Side-chain changes in a minibinder against archease

The target was archease from Nitrospirota, possibly a single domain of it, with the sequence: MEEFQVSEEIATGEMSLAARGDSLEGLFRATAKGLFETMVDTEEVRPEIGKELLLSADSIDRLLFHWLSELIQLRDRENLYFSFFEVKIERGPRHRIQGVAMGELIDPTRHPVRNEVAAIRSNPFQIVRRGEAWQVNILFDR

The starting binder had the sequence: MRRLENDPEYLELFRRLSAAMEEYMARSDVASPEDLPALKEEYRAEKREIQRQLREVIERFFRERR

Predicted starting complex, target first:
Amino acid sequence: MEEFQVSEEIATGEMSLAARGDSLEGLFRATAKGLFETMVDTEEVRPEIGKELLLSADSIDRLLFHWLSELIQLRDRENLYFSFFEVKIERGPRHRIQGVAMGELIDPTRHPVRNEVAAIRSNPFQIVRRGEAWQVNILFDR
Amino acid sequence: MRRLENDPEYLELFRRLSAAMEEYMARSDVASPEDLPALKEEYRAEKREIQRQLREVIERFFRERR
């Protein structure tokens, strides 16, 4: 099980993402999918280009922040939207992620922008465990 | 280090996934509005199965790289 919900605060227009998964890998997939669903209809993003990511961090919170931030940087550097994500997480003194994201070059006529997302807000940012599920709430910087 | 983009099983499943979307888009372009929901669900089901297989291949690749 992995799921997400994108929300907008009516009074401020502030965008946020709530995600959960039965595994850390599920949570990382759900947050990445939710991030791109905020920006674009990912059903319209063709799986034509795959990008491999190798990242590490000294906490799982930082690893997720780096995962999502690198996806945004790839979007900006390579003009890509993504619609499919897979990861393997290895926990240790340095946590590591092997990931892949698939998508295509941005085409404004097929990929009208839903919301612009410049970055992931670094504070607050905390993964929590609720029973058997991992959860996070993420705020966007616009 | 081995790269996922050179793995034969990954490449084949990646091609199948891309081809499924291309076929869906082509069929949608000529379909009547009443047929579009069924075409979309057919595509989604095929996509889910290919993605399930793709996750297995990617997971095996990541495991064996170590």

All structures were generated by modelling, and every effect on binding was predicted from those structures rather than measured.

The Gln51Leu form of the binder was predicted to grip the target more tightly than the starting design. Gln51, in the binder's second helix, lay against Phe84 on a target strand, and leucine kept that contact. An aliphatic side chain probably suited the aromatic ring better than an amide, which is costly to strip of water. Although binder Phe14 lost touch with target Pro47, the mutant became the reference.

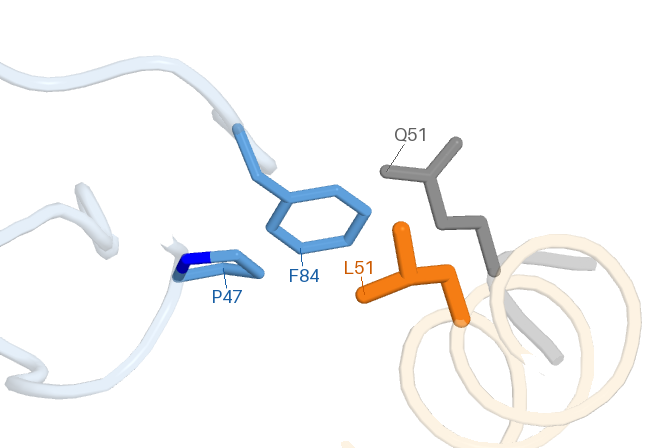
Gln51Leu near target Pro47 and Phe84, with the old side chain in gray, the new one in orange and target residues in blue. In every panel, a dashed line is a polar contact in that particular model; some don't hold up in repeat predictions, and the text doesn't count them.

The complex formed with the binder bearing Ser18Val was predicted to be far looser than with the reference. Ser18, in the first helix, had no persistent contact with the target, yet the mutant could not be placed reliably. The contacts did not explain this, although a β-branched residue might have disturbed the helix or its packing.

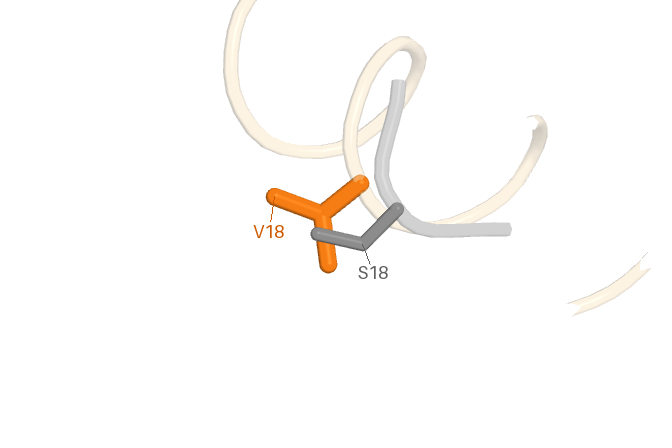
Ser18Val, with no target residue near enough to be drawn.

Relative to the reference, Met25Arg greatly weakened the predicted association. Met25, farther along the first helix, only grazed Arg46 in a target loop, and the mutant gave no dependable model of the complex. A positive charge beside that arginine may have been unfavorable, but no new contacts were available to support the idea.

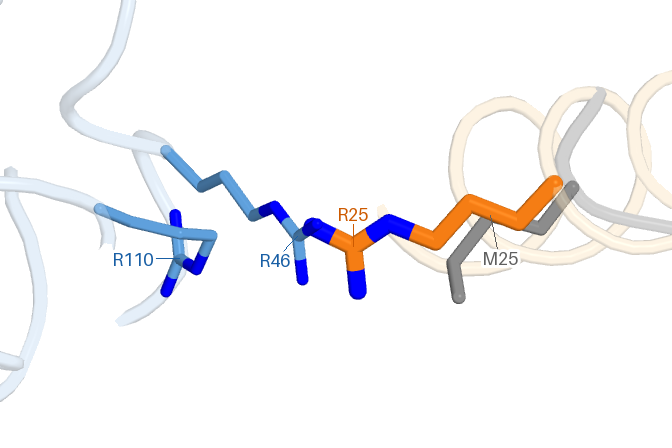
Met25Arg laid onto the earlier design's pose, near target Arg46 and Arg110.

Arg55Gln was expected to weaken binding severely. From the second helix, Arg55 rested against target Phe84 and Glu86, formed a salt bridge with Glu86 and donated a hydrogen bond to the backbone of Phe85. Glutamine still touched Glu86 and hydrogen-bonded to it, but gave up the other interactions. Arginine's reach and charge apparently outweighed the drawback of lying near target Arg29.

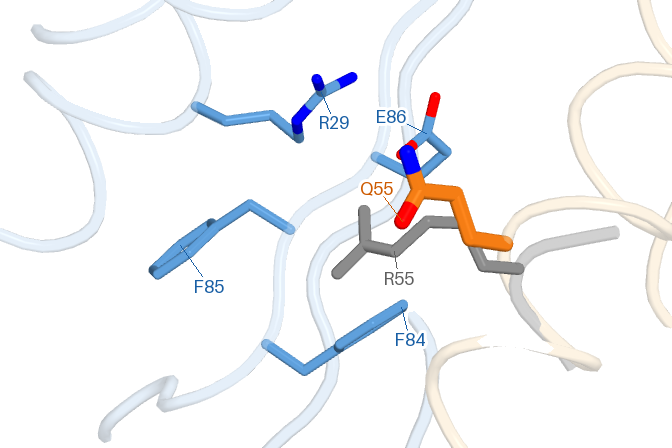
Arg55Gln among target Arg29, Phe84, Phe85 and Glu86.

The Tyr10His change seemed to hurt predicted binding badly. In the reference, Tyr10 of the first helix only brushed target Gly50 and Val100, but with histidine no credible bound arrangement emerged. Such light contacts hardly accounted for the loss. The larger ring may have helped hold this end of the binder in shape.

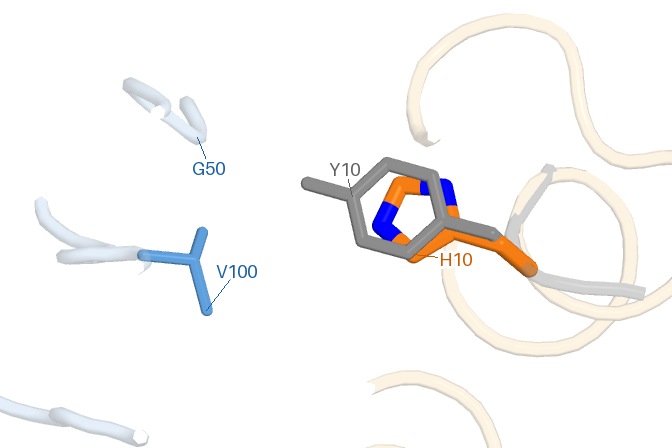
Tyr10His laid onto the earlier design's pose, near target Gly50 and Val100.

The Glu59Leu form was predicted to hold the target more tightly. Glu59, in the second helix, lay against target Glu86, bringing like charges together. Leucine preserved the contact without the charge, and binder Arg63 came to rest against target Lys88. Relief of repulsion was the likely benefit, particularly as Glu86 was also the salt-bridge partner of binder Arg55. The mutation was kept, making Gln51Leu + Glu59Leu the reference.

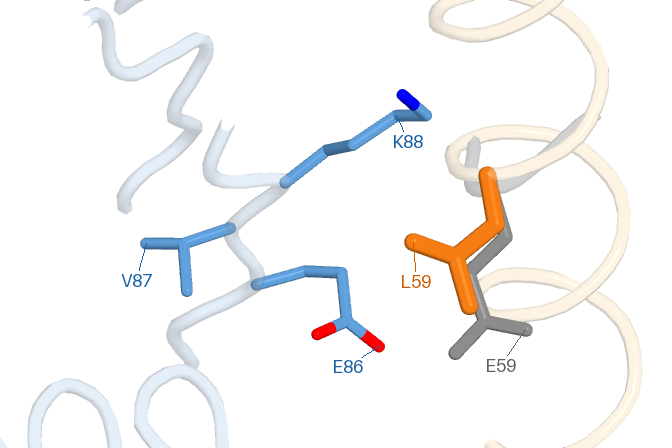
Glu59Leu beside target Glu86, Val87 and Lys88.

On this new background, the complex bearing Met25Arg was predicted to be much looser than the reference complex. This time the model placed Arg25 close to the like charge of target Arg46. Binder Leu4 lost its backbone hydrogen bond to target Glu52, and binder Phe14 left target Ile49 and Met102. New contacts from binder Tyr10 to target Met102, and from binder Phe62 to target Glu86 and Val100, evidently did not compensate for what looked like a displaced first helix.

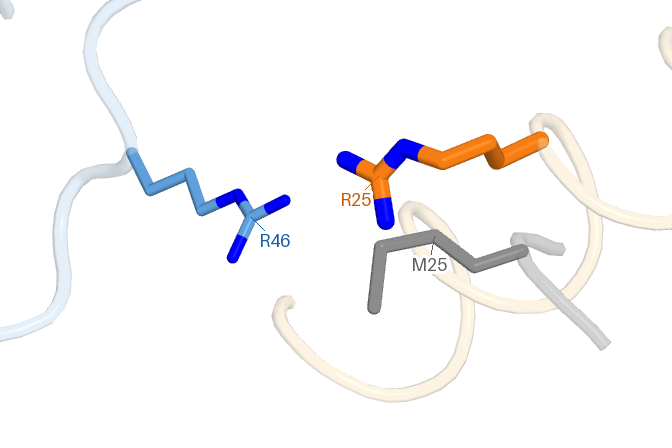
Met25Arg beside target Arg46.

Compared with the reference, Arg65Leu sharply weakened the modelled association. Arg65, in the binder's C-terminal tail, formed a salt bridge with target Glu52 and a hydrogen bond with target Gln98. Leucine could make neither and merely skimmed Gln98. Binder Phe62 gained target Val100, but binder Phe14, Leu17 and Arg63 parted from target Ile49, Pro47 and Lys88, respectively. The arginine probably served as a polar anchor for the tail.

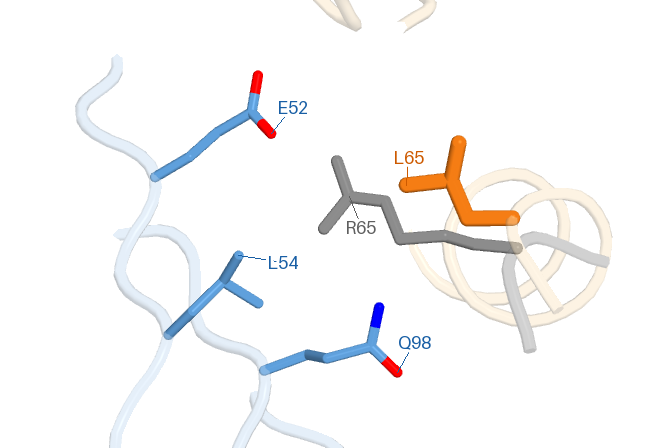
Arg65Leu near target Glu52, Leu54 and Gln98.

Phe14Trp was expected to impair binding greatly. Phe14, in the first helix, lay across target Glu48, Ile49 and Met102, whereas tryptophan retained only Glu48. Binder Tyr10 reached target Met102 and binder Phe62 reached Val100, but Phe62 lost its backbone hydrogen bond to target Gln98. Binder Arg63 and Arg66 both drew away from target Lys88. The indole was perhaps too bulky for the site, shifting the binder as far away as its C-terminus.

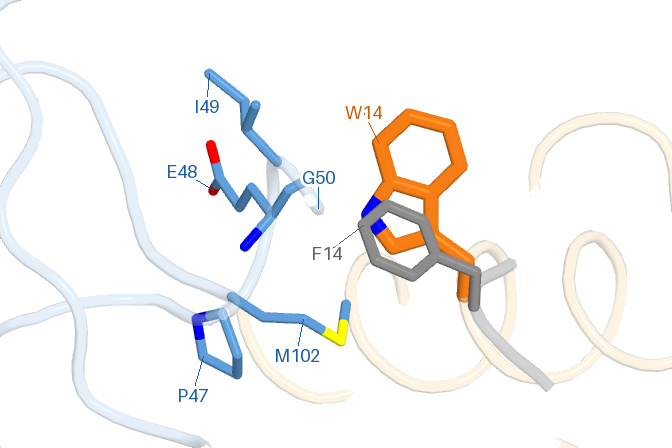
Phe14Trp against target Pro47, Glu48, Ile49, Gly50 and Met102.

The Arg55Ile change appeared very harmful to predicted binding, and the mutant could not be positioned on the target with confidence. Isoleucine offered nonpolar surface that might have suited target Phe84, but nothing to replace arginine's salt bridge to Glu86 or its hydrogen bond to the Phe85 backbone.

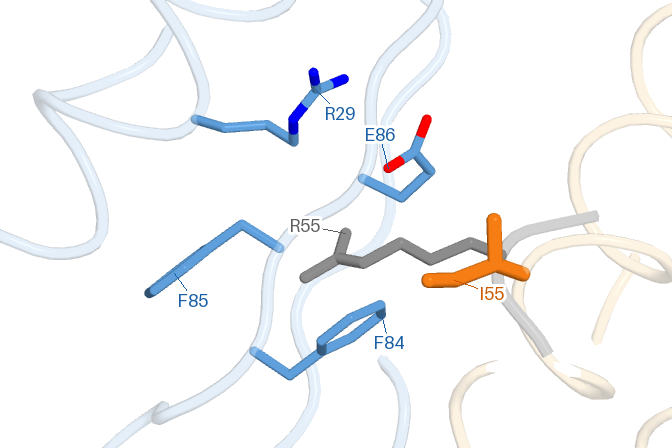
Arg55Ile among target Arg29, Phe84, Phe85 and Glu86.

The Phe14Tyr form was predicted to grip the target less tightly. Tyrosine stayed against target Glu48 and Met102 and added a hydrogen bond to the Glu48 backbone, but it lost Ile49. Binder Arg66 also moved away from the like charge of target Lys88. Neither that separation nor the new bond was enough, suggesting that even a modest enlargement at position 14 was poorly accommodated.

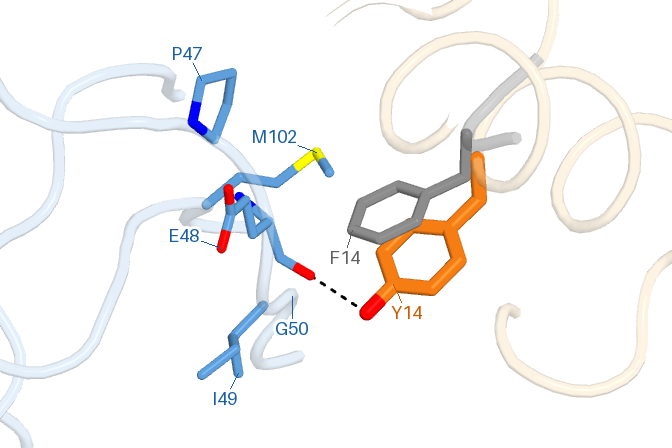
Phe14Tyr against target Pro47, Glu48, Ile49, Gly50 and Met102.

The complex with the binder bearing Arg55Val was predicted to be far looser, and its geometry remained uncertain. Short and uncharged, valine could neither pair with target Glu86 nor bond to the Phe85 backbone as arginine had. Like isoleucine, it was also β-branched and so a relatively poor residue for a helix.

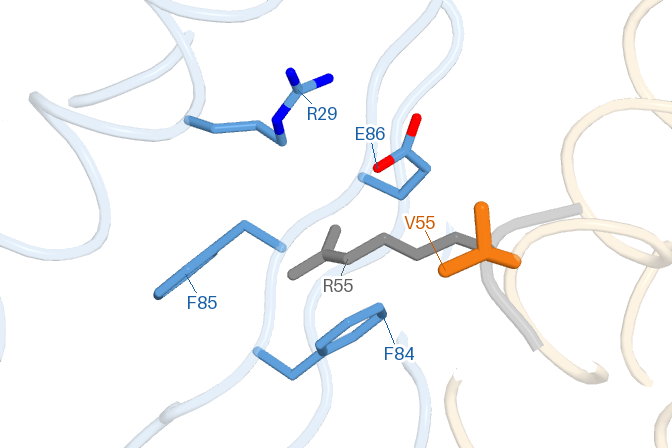
Arg55Val among target Arg29, Phe84, Phe85 and Glu86.

Relative to the reference, Arg55Leu greatly weakened the computed association, again leaving no trustworthy bound structure. Leucine favors helices, so β-branching could not be the common cause of the losses at this position. What glutamine, isoleucine, valine and leucine all lacked was a long, positively charged side chain able to engage both target Glu86 and the Phe85 backbone.

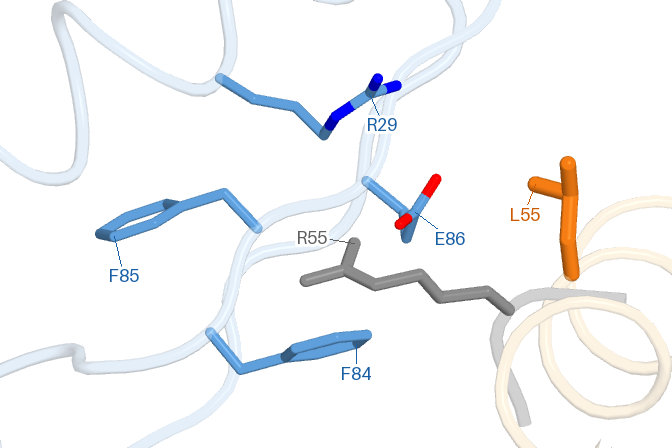
Arg55Leu among target Arg29, Phe84, Phe85 and Glu86.

Phe14Ser was expected to improve binding. Serine gave up the ring's contact with target Ile49 and only grazed Glu48 and Met102. Binder Tyr10 settled against target Met102, and binder Arg66 moved away from target Lys88, but both shifts had also accompanied tryptophan and so could not alone explain the gain. The outcomes instead followed size, with serine ahead of phenylalanine, then tyrosine, then tryptophan, which suggested that less bulk let the first helix seat more comfortably. The mutation was carried forward, and Phe14Ser + Gln51Leu + Glu59Leu became the reference.

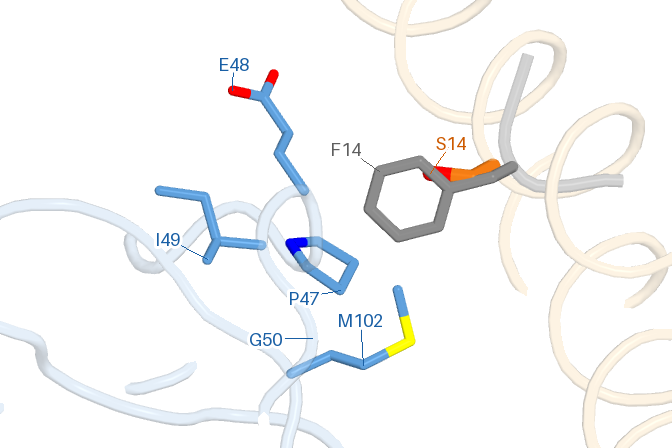
Phe14Ser near target Pro47, Glu48, Ile49, Gly50 and Met102.

The Arg44His change seemed to hurt predicted binding. Arg44, in the second helix, formed a salt bridge with Glu43 on a target helix. Histidine, shorter and mostly neutral at physiological pH, scarcely reached that residue. Added contacts between binder Leu4 and target Glu52, and between binder Arg55 and target Glu86, apparently did not make up for the missing ion pair.

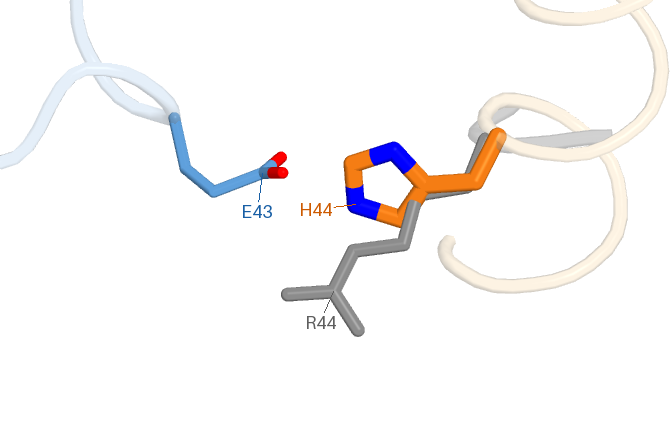
Arg44His near target Glu43.

The Arg16Gln form was predicted to grip the target about as tightly as the reference. Neither side chain at this first-helix position made lasting contact with the target, which was consistent with a site tolerant of losing its charge. Binder Leu4 gained a contact with target Glu52, while binder Leu17 lost its contact with target Pro47. The mutation was not kept.

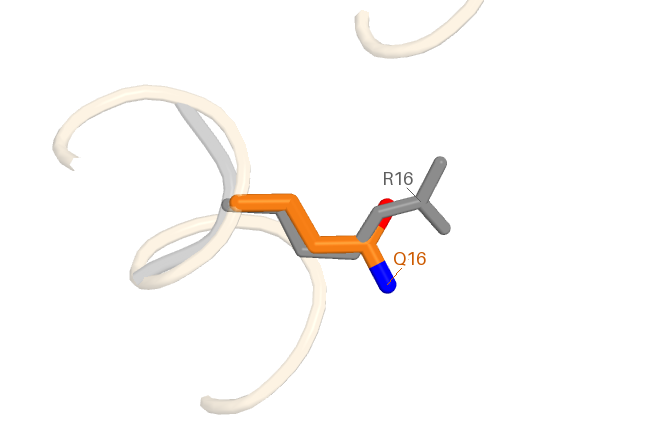
Arg16Gln, with no target residue near enough to be drawn.

With Ser14 now in place, the complex bearing Met25Arg was predicted to be looser than the reference complex, though by less than on the earlier backgrounds. Methionine had grazed target Arg46, whereas arginine found no regular partner. Binder Leu4 gained target Glu52 and binder Phe62 gained Glu86 and Val100, but binder Leu54 left target Phe84 and binder Arg65 lost its hydrogen bond to Gln98. Direct repulsion was not evident here, so a disturbance of the binder's own packing may have contributed on every background.

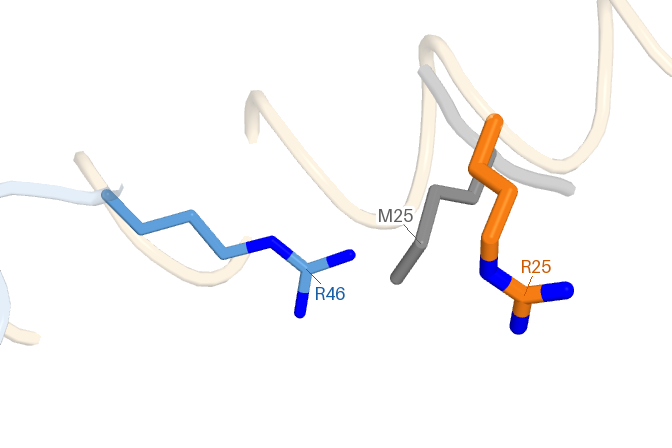
Met25Arg near target Arg46.

The best design overall was Phe14Ser + Gln51Leu + Glu59Leu. It was predicted to bind far better than the starting design, with a confidently modelled interface, and had the sequence: MRRLENDPEYLELSRRLSAAMEEYMARSDVASPEDLPALKEEYRAEKREILRQLREVILRFFRERR

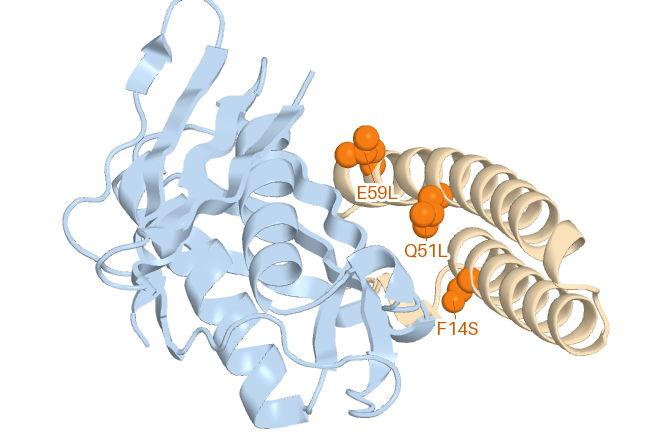
The final complex, with the target in pale blue, the binder in pale orange and the side chains that differ from the start as orange spheres.

For this target, the predictions favored a second helix that laid nonpolar side chains across the exposed strands. Binder Leu51, Leu54 and Ile58 gathered around target Phe84, with Leu54 extending to Met102 and Ile58 to Glu86 and Val100. Binder Phe62 covered target Val87, Lys88, Gln98 and Gly99 and made a backbone hydrogen bond to Gln98. Of these binder positions only 51 was varied, and there leucine was preferred to glutamine. At position 59, beside target Glu86, leucine was preferred to an acidic residue.

The predictions also favored long, basic side chains facing the target's glutamates. Binder Arg55 paired with Glu86 and bonded to the Phe85 backbone, Arg65 engaged Glu52 and Gln98, and Arg44 joined the untested Lys47 at Glu43. Every replacement of these arginines weakened predicted binding, most severely at positions 55 and 65, so the benefit of leucine at 51 and 59 did not extend to sites that made salt bridges.

Toward the binder's N-terminus, the modelled interface rested on Leu4 at target Glu52 and Val100, Tyr10 at Met102, Leu17 at Pro47 and Met21 at Arg46. Here the predictions favored a small residue at position 14 and the retention of Tyr10, Ser18 and Met25, even where direct contact was slight or absent. They argued against large rings at binder position 14, histidine at 10, valine at 18 and arginine at 25.